Client: The target is a Rho termination factor N-terminal domain-containing protein from a marine sediment metagenome, and the binder is a nanobody, with each chain numbered sequentially.

Target sequence: MELKATNREILDLGEGIGEFLEIEDLDVFFSWRLSSIAVVAEPKLKAFNETKRKLDAGYSEDNKDSKGKVVGQKVPPDKVNEWLEKTEVLLEAGVTFDNIGSIKLSELRKMSEEEGIPLSGKIIHLIRVVVVEDVDPVGGKEKKKPEEEKSRSARRTKAKEEKEE

Starting nanobody, the first parent sequence: QVQLAETGGGLVQPGGARTLSCAASESLLNFITVGWYRQAPGKPRELVAEITQFGFKDYGDSLKGRFTISRDNAANTVNLQMNNLAPEDTALYYCNADNIYSLEGIQYWGQGTQVTVSS

Backbone model:
């Protein structure tokens, strides 16, 4: 599919695919699809990482322990707000894909409900950018007044069964 | 504070093998990259291997094929399998992680573990 995403969403996707592929007994062809999505997305992650490393180099100083040994890099307090603002700009920057794989919500539901695959809400959220809502969530709520739940990622769109009048 | 702890160093005969392990105090998937660097006496620190969130691996020049990086996300460890070791591989090996952003730090290093290859 064609996709417009932010760098933040690509980072989330990376974490989510990583966790997803650690699940045992995952169907081998589905694992192939996840890996294929990762292959398409990796150049964007590398570009982000290269740019982020350059950004950090302009703000960072050595972080030393009590013995003077360098144990990392940090941003000095007087620069941290500017660094955070530029980091957020980079995270919000758009990236585009001409052809990246997608995952249907119905597939994820089937894995959880029928195949016993332990999908966490965290994994589903992390990979959200490639999730296509091809069905509405099926809820087993007691029949009372409809409760409105409005979200960009979840919406009930099916018509209710018509009452006889 | 993120902590990285290396294990597995020591004395190895030429042609031998060794696996280094780095344990992280939080999920490795929180970092854009995790990996290994090394520093021989009198030389600059150089990349040995790193792995991204998507699981893609990069190696230092001429190390691919002899060295293999892997990540165990459940154990929060990144491992370096080193094969066919030579005296030129003698160095202090450091675990490294790059953070996206954190008020505590943007890059983390372990204390290092010494690998010494001698006959």
């Amino acid at each position: 599919m064609e996709l417009k995403a932010t760098n933040r969403e690509i980072l989330d996707l990376g974490e989510g695919i990583g966790e997803f592929l650690e699940i045992e007994d995952l169907d081998v062809f589905f694992s192939w699809r996840l890996s294929s999505i990762a292959v398409v997305a990796e150049p964007k992650l590398k570009a982000f990482n290269e740019t982020k490393r350059k950004l950090d180099a302009g703000y960072s100083e050595d972080n030393k322990d009590s013995k003077g040994k360098v144990v990392g890099q940090k941003v000095p307090p007087d620069k941290v707000n500017e660094w955070l603002e530029k980091t957020e700009v980079l995270l919000e920057a758009g990236v585009t894909f001409d052809n990246i794989g997608s995952i249907k919500l119905s597939e994820l539901r089937k894995m959880s409900e029928e195949e016993g695959i332990p999908l966490s809400g965290k994994i589903i959220h992390l990979i959200r950018v490639v999730v296509v809502e091809d069905v509405d969530p099926v809820g087993g709520k007691e029949k009372k007044k409809p409760e409105e739940e409005k979200s960009r990622s979840a919406r009930r769109t099916k018509a209710k069964e018509e009452k006889e009048e | 504070q993120v902590q990285l702890a290396e294990t597995g160093g020591g004395l190895v005969q030429p042609g031998g093998a060794r696996t280094l392990s780095c344990a992280a105090s939080e999920s490795l998937l929180n970092f854009i990259t995790v990996g290994w660097y090394r520093q021989a006496p009198g030389k600059p620190r150089e990349l040995v291997a790193e792995i991204t969130q998507f699981g893609f691996k990069d190696y230092g020049d001429s190390l691919k094929g002899r060295f293999t990086i892997s990540r165990d996300n459940a154990a929060n460890t990144v491992n370096l399998q080193m094969n066919n070791l030579a005296p030129e591989d003698t160095a202090l090996y450091y675990c490294n992680a790059d953070n996206i952003y954190s008020l505590e730090g943007i890059q983390y290093w372990g204390q290092g573990t010494q690998v010494t290859v001698s006959s």

Every structure and every binding outcome discussed here comes from a structure prediction model; none has been measured in an assay.

The first mutant combines Leu29 to Asn in CDR1 with Gln53 to Trp and Phe54 to Met in CDR2. How does it fare?

Consultant: It is predicted to be neutral, so the parent sequence stays. Leu29 lies against the target's Glu15, Gly18 and Glu19; Asn29 makes only light contact there. Trp53 adds Leu11 and Glu15 to Gln53's contact with Gly14. Met54 keeps Gly14, Ala38, Glu42 and Leu45 but loses Phe54's contacts with Ile10, Leu13, Ile17 and Ala41. The broad Trp surface possibly offsets what Met gives up.

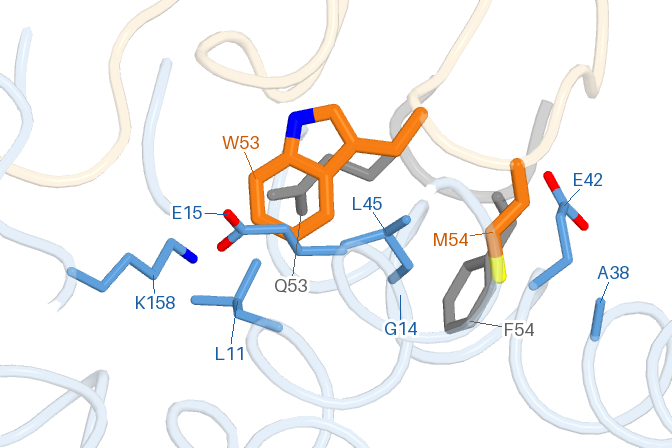
Phe54 to Met and Gln53 to Trp, with the old side chains gray, the new ones orange and target residues including Leu11, Gly14, Glu15, Ala38, Glu42 and Leu45 blue. The close-ups each come from a single predicted structure, whose polar contacts are dashed; a bond that most other predictions lack is treated as absent in the text.

Client: What about Leu29 to Ile and Thr33 to Glu in CDR1, together with Glu50 to Asp in CDR2?

Consultant: Predicted binding is greatly reduced, and the parent sequence is kept. In the parent, Thr33 hydrogen-bonds to the target's Arg53 and Glu50 forms a salt bridge with it. The model cannot place this mutant reliably, so there are no new contacts to compare. Asp is shorter than Glu, which may weaken the pairing with Arg53, but the three mutations are not separated.

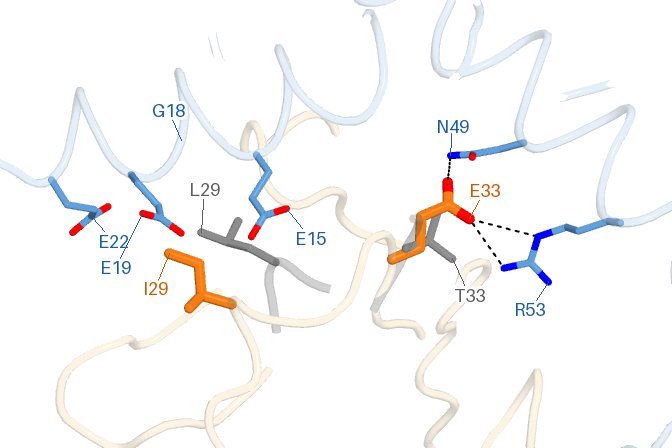
Leu29 to Ile and Thr33 to Glu, with target residues Glu15, Gly18, Glu19, Glu22, Asn49 and Arg53.

Client: Next come Ile32 to Met in CDR1, Phe56 to His in CDR2 and Gly105 to Val in CDR3.

Consultant: This mutant scores far below the parent sequence, which remains in place. Ile32 sits against the target's Leu11, Phe48 and Asn49, Phe56 covers Ala38, Val39 and Glu42, and Gly105 lightly meets Gln73 and Lys74. The mutant has no dependable pose. His is more polar than Phe, perhaps a poorer match for Ala38 and Val39, though any of the three could be responsible.

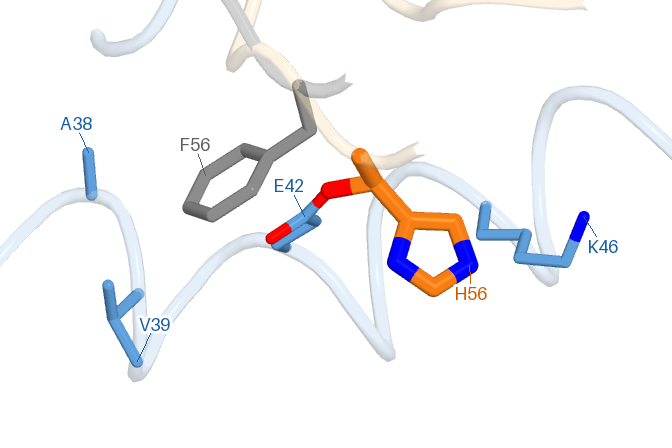
Phe56 to His, with target residues Ala38, Val39, Glu42 and Lys46.

Client: Does Leu29 to Asn behave differently when paired with Tyr108 to Glu in CDR3?

Consultant: The pair is predicted to impair binding, and it is not carried forward. Asn29 still reaches the target's Gly18 and Glu19 and gains a hydrogen bond to Glu22. Glu108 keeps a light contact with Val71 but not Gly72. Elsewhere, Phe54 loses Ile17 and the backbone of Ile100 loses its hydrogen bond to Lys52. A charge beside nonpolar Val71 may be unwelcome, but neither mutation is isolated.

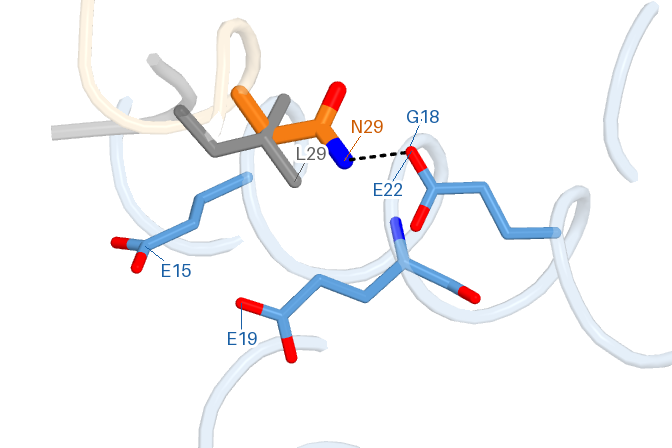
Leu29 to Asn, with target residues Glu15, Gly18, Glu19 and Glu22.

Client: Consider Ile32 to Met, Phe54 to Val and Ile100 to Asp, one in each CDR.

Consultant: The combination is predicted to be strongly deleterious, so the parent sequence stands. Phe54 fills a largely nonpolar pocket formed by the target's Ile10, Leu13, Ala38, Ala41 and Leu45, among others, while Ile100 rests on Leu11 and Leu91. No trustworthy pose shows what replaces these contacts. Asp100 would put a charge beside two leucines, a plausible but unisolated cause.

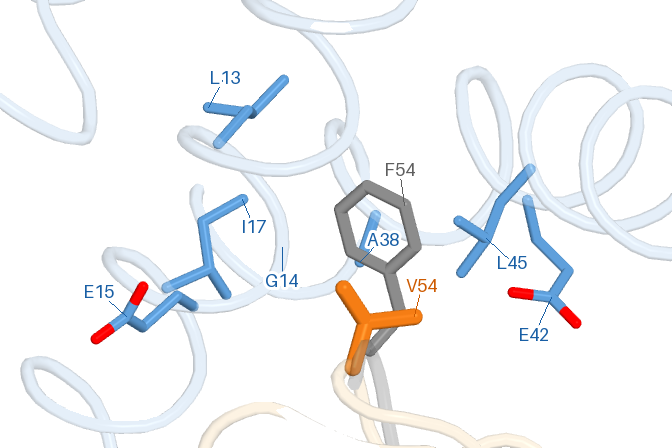
Phe54 to Val laid onto the earlier design's pose, with target residues including Leu13, Gly14, Ile17, Ala38, Glu42 and Leu45.

Client: And Phe56 to Val in CDR2 with Ile100 to Trp in CDR3?

Consultant: This mutant scores below the parent sequence, which is retained. Trp100 keeps Ile100's contacts with the target's Leu11 and Leu91 and its backbone hydrogen bond to Lys52, and adds Phe48. Val56, however, touches only Glu42, losing Ala38 and Val39. Phe54 also loses Ile10, and Tyr101 loses Leu91. The smaller Val probably covers too little nonpolar surface, although Trp100 may contribute.

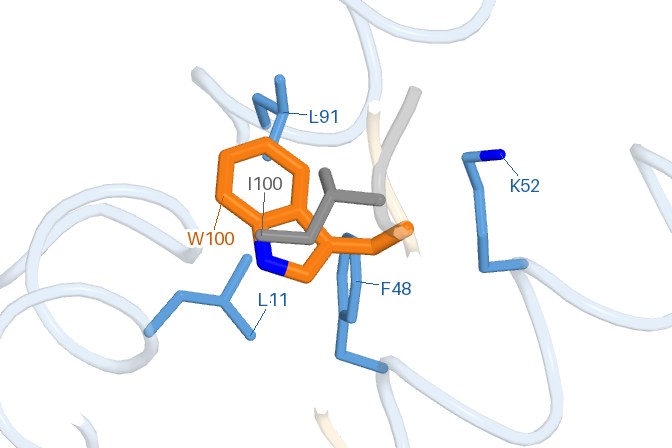
Ile100 to Trp, with target residues Leu11, Phe48, Lys52 and Leu91.

Client: Now take Gln53 to Leu in CDR2 and Ile106 to Pro in CDR3.

Consultant: Predicted binding is greatly improved, and both mutations enter the parent sequence. Leu53 keeps the target's Gly14 and adds Leu11. Pro106 keeps Asp56, Gln73 and Trp83 but loses Ser60, Val75 and the backbone-to-backbone hydrogen bond with Gln73. Ile100's backbone also loses its bond to Lys52. Nonpolar Leu plausibly suits Leu11 better than Gln does, but the contacts do not explain so large a gain.

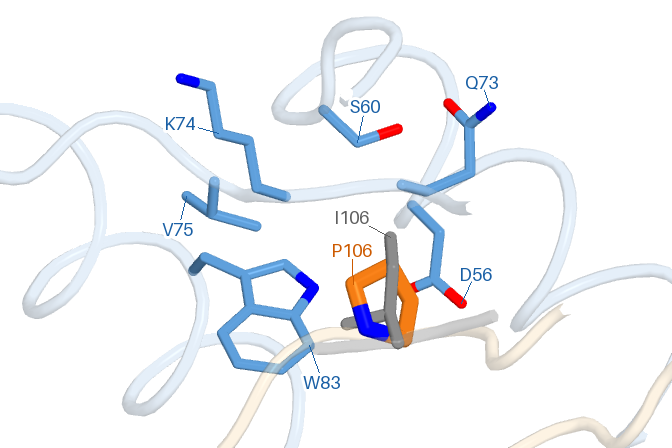
Ile106 to Pro, with target residues Asp56, Ser60, Gln73, Lys74, Val75 and Trp83.

Client: On that new parent, what do Phe54 to His, Asp98 to Gly and Ile100 to Phe do?

Consultant: Together they are predicted to impair binding severely, so none is kept. Phe54 fills its nonpolar pocket, Asp98 in CDR3 forms a salt bridge with the target's Arg53, and Ile100 contacts Leu11. The mutant cannot be positioned with confidence. Gly98 has no charge to pair with Arg53, which may matter, but the blame cannot be divided.

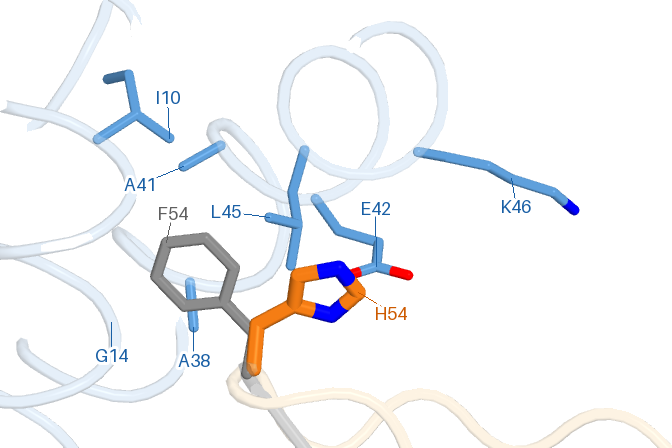
Phe54 to His laid onto the earlier design's pose, with target residues including Ile10, Gly14, Ala38, Ala41, Glu42 and Leu45.

Client: How about Thr33 to Ser with Pro106 to Arg?

Consultant: That mutant scores far below the parent sequence, which does not change. Thr33 hydrogen-bonds to the target's Arg53, and Pro106 sits against Asp56, Gln73 and Trp83. Neither replacement has a reliable modelled position. Arg106 swaps a compact nonpolar residue for a long charged one, which may fit poorly beside Trp83; Ser33 is not ruled out.

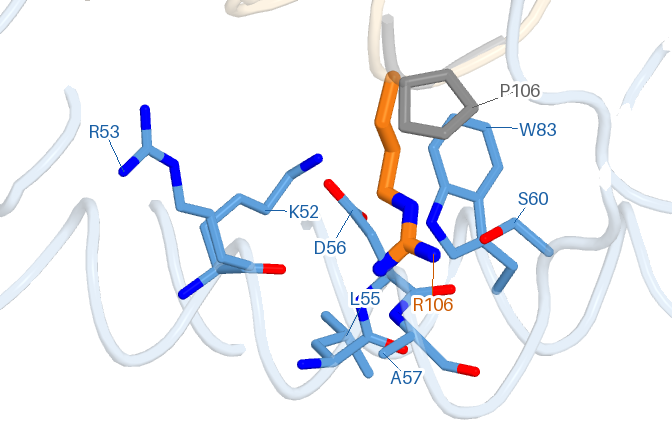
Pro106 to Arg laid onto the earlier design's pose, with target residues including Lys52, Arg53, Asp56, Ser60 and Trp83.

Client: Gly55 to Ala in CDR2 and Glu104 to Asp in CDR3 are both small changes. What happens?

Consultant: Predicted binding is essentially unchanged, and the parent sequence stays. Neither Gly55 nor Glu104 has a steady target contact. Ala55 gains none, and Asp104 only lightly meets the target's Gln73 and Lys74. With so little contact before or after, a small effect is unsurprising.

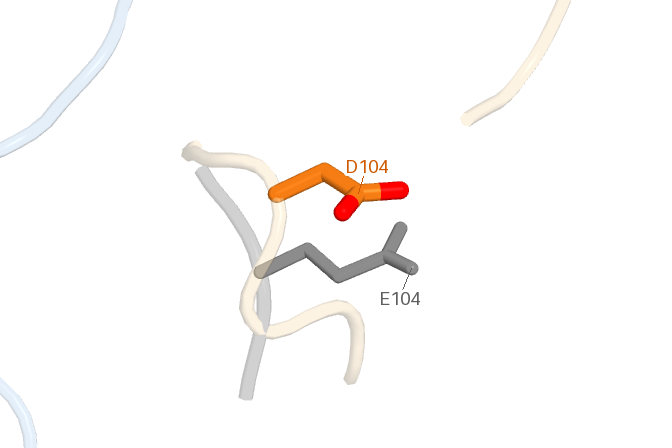
Glu104 to Asp, with no target residue close enough to be drawn.

Client: Then try Leu103 to Arg and Glu104 to Thr, neighbors in CDR3.

Consultant: The pair is predicted to be beneficial, and both mutations join the parent sequence. Leu103 lightly touches the target's Leu84; Arg103 extends that light contact to Val80 and Trp83. Thr104 gains a backbone-to-backbone hydrogen bond with Val75. Arg's longer side chain may help it reach more of the surface, but the two contributions are not separated.

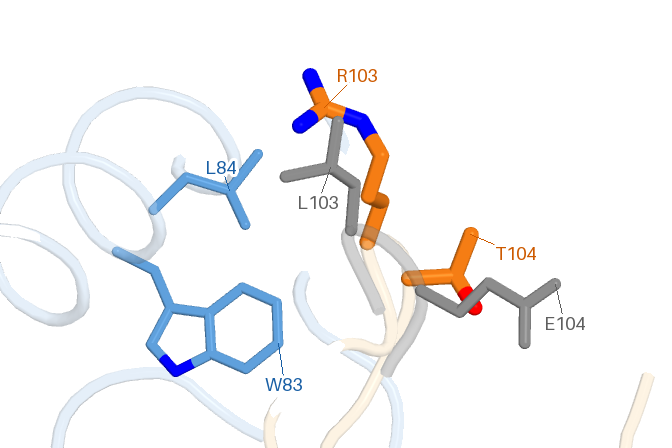
Glu104 to Thr and Leu103 to Arg, with target residues Trp83 and Leu84.

Client: What is the effect of Thr33 to Ser with Phe54 to Leu?

Consultant: Predicted binding falls sharply, and neither mutation is retained. Thr33 bonds to the target's Arg53, while Phe54 occupies the pocket around Ile10, Leu13, Ala38, Ala41 and Leu45. The mutant lacks a dependable pose. Leu is nonpolar but has no aromatic ring, so it may fill the pocket less well; Ser33 remains another possible cause.

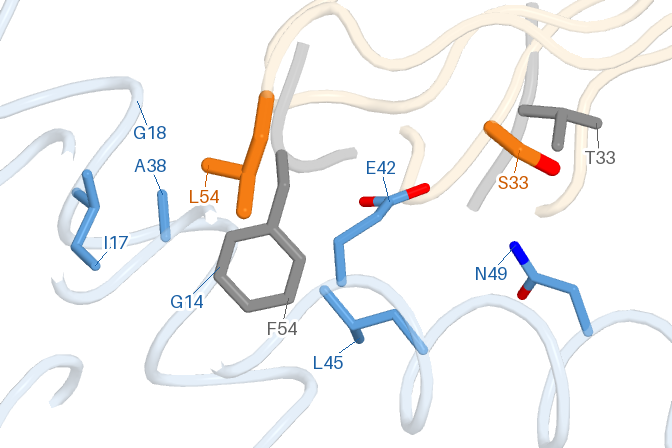
Phe54 to Leu and Thr33 to Ser, with target residues including Gly14, Ile17, Ala38, Glu42, Leu45 and Asn49.

Client: Asp98 to Glu and Gly105 to Asn are next, both in CDR3.

Consultant: This mutant scores above the parent sequence and replaces it. Glu98 keeps the salt bridge with the target's Arg53 and makes closer side-chain contact. Asn105's side chain hydrogen-bonds to the backbone of Gln73, where Gly105 had only light contacts. Tyr101 gains Leu91 and Pro106 gains Lys74, while Thr33 loses its bond to Arg53 and Pro106 loses Ser60. Asn's polar side chain offers bonding that Gly cannot, a likely but unisolated benefit.

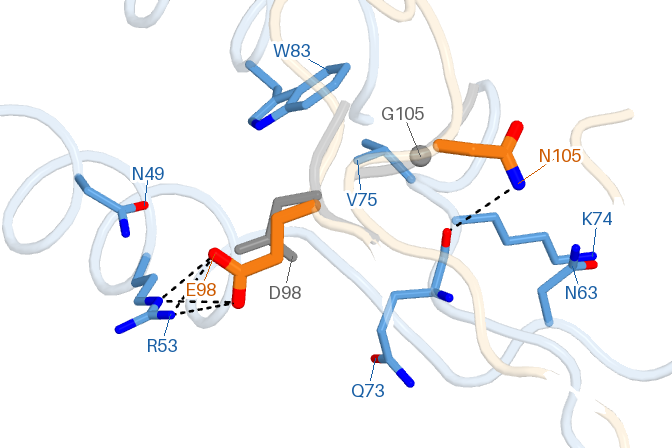
Gly105 to Asn and Asp98 to Glu, with target residues including Asn49, Arg53, Asn63, Gln73, Lys74 and Trp83.

Client: Can positions 105 and 106 change again, with Asn105 to Glu and Pro106 to Phe?

Consultant: The mutant is predicted to be about neutral, so Asn105 and Pro106 remain. Glu105 trades the bond to Gln73's backbone for one to the target's Asn63. Phe106 keeps Asp56, Gln73 and Lys74, loses Trp83, and gains Ser60, Val75 and a backbone-to-backbone bond with Gln73. Thr104 gains Val80, while Arg103 loses Leu84. These gains and losses may roughly cancel.

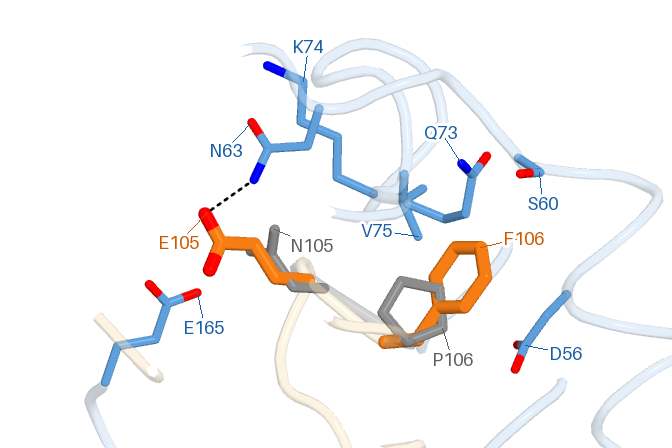
Pro106 to Phe and Asn105 to Glu, with target residues including Asp56, Ser60, Asn63, Gln73, Lys74 and Val75.

Client: What follows from Thr52 to Asn in CDR2 with Ile100 to Val and Tyr101 to Arg in CDR3?

Consultant: Predicted binding is improved, and all three mutations are carried forward. Asn52 keeps its hydrogen bond to the target's Glu42 and adds contact with Leu45. Val100 keeps Leu11 and gains Phe48 and Lys52. Arg101 gives up Leu91 for salt bridges with Asp12 and Glu15, and Phe56 loses Ala38. Arg's positive charge suits those two acids, though its share of the gain is unknown.

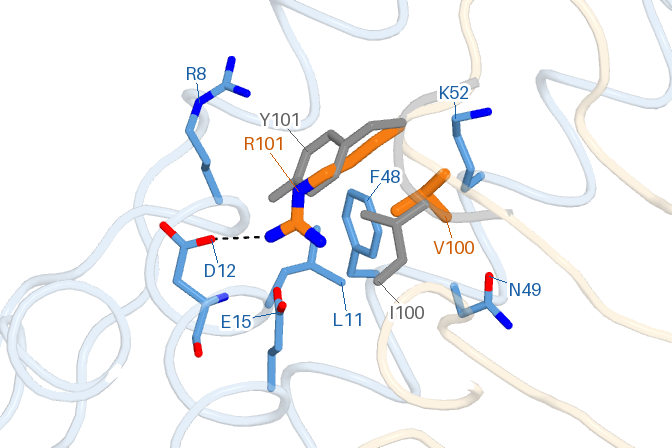
Ile100 to Val and Tyr101 to Arg, with target residues including Leu11, Asp12, Glu15, Phe48 and Lys52.

Client: With those in place, how do Phe54 to Tyr and Asn105 to His score?

Consultant: They score level with the parent sequence, which is kept. Tyr54 retains Phe54's contacts, and its side chain adds hydrogen bonds to the backbone of the target's Ile10 and Gly14. His105 loses the bond to Gln73's backbone and rests on Lys74 instead. Arg101 also gains Leu11. Tyr's added polar contacts may be offset by the loss at position 105.

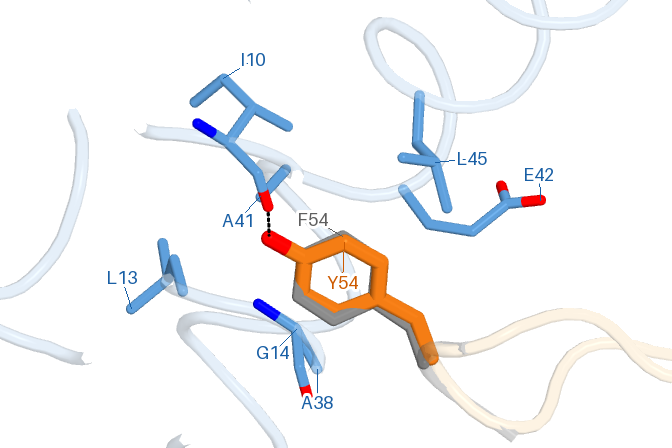
Phe54 to Tyr, with target residues Ile10, Leu13, Gly14, Ala38, Ala41, Glu42 and Leu45.

Client: And Thr33 to Ser, Asn105 to Arg and Pro106 to Ile together?

Consultant: Predicted binding is roughly unchanged, so the parent sequence stays. Ser33 keeps Thr33's light contacts with the target's Asn49 and Arg53. Arg105 exchanges the bond to Gln73's backbone for contact with Lys74. Ile106 regains Ser60, Val75 and the backbone-to-backbone bond with Gln73, but loses Lys74 and Trp83. Val100 loses Lys52, and Glu98 comes near Asp56. That proximity of like charges may offset some gains.

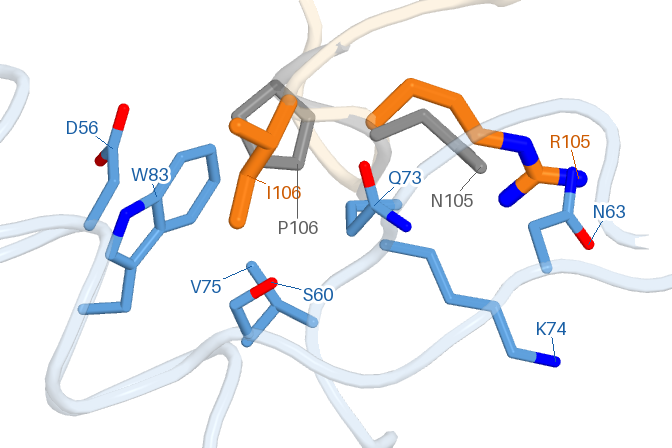
Pro106 to Ile and Asn105 to Arg, with target residues including Asp56, Ser60, Gln73, Lys74, Val75 and Trp83.

Client: Which sequence is the overall best?

Consultant: It is the parent that gained Asn52, Val100 and Arg101, on top of Leu53, Glu98, Arg103, Thr104, Asn105 and Pro106. It scores far above the starting nanobody, with a confidently predicted interface.

Best sequence: QVQLAETGGGLVQPGGARTLSCAASESLLNFITVGWYRQAPGKPRELVAEINLFGFKDYGDSLKGRFTISRDNAANTVNLQMNNLAPEDTALYYCNAENVRSRTNPQYWGQGTQVTVSS

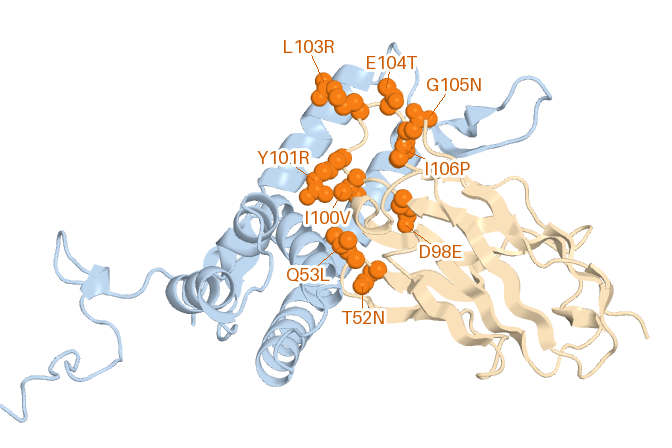
The whole final complex, with the target pale blue, the binder pale orange and the side chains that differ from the start as orange spheres.

Client: What, then, does this target want from a binder?

Consultant: The predictions favor a large aromatic at 54, in the pocket lined by the target's Ile10, Leu13, Ala38, Ala41 and Leu45. Phe and Tyr serve; Met is tolerated in one combination, while mutants with Val, His or Leu fare badly. Nonpolar residues also suit 32, 53, 56 and 100, with Val favored at 100 in its combination; Asp there is best avoided.

Acids at 50 and 98 answer the target's Arg53, and Glu is the safer choice at both. Asp58 pairs with Lys46, and Arg101 answers Asp12 and Glu15. Asn52 bonds to Glu42.

Along the target's strand, Thr104, Gln107 and Trp109 supply backbone bonds. Asn105 adds a side-chain bond to Gln73, but other polar residues there score similarly in company. Pro106 arrives with the largest gain, yet Phe and Ile are later tolerated, so Pro is not strictly required; Arg106 is a risk. Ser33 appears in both poor and neutral mutants, so its effect depends on context. Because most mutations are tested together, these remain predicted preferences, not proven rules.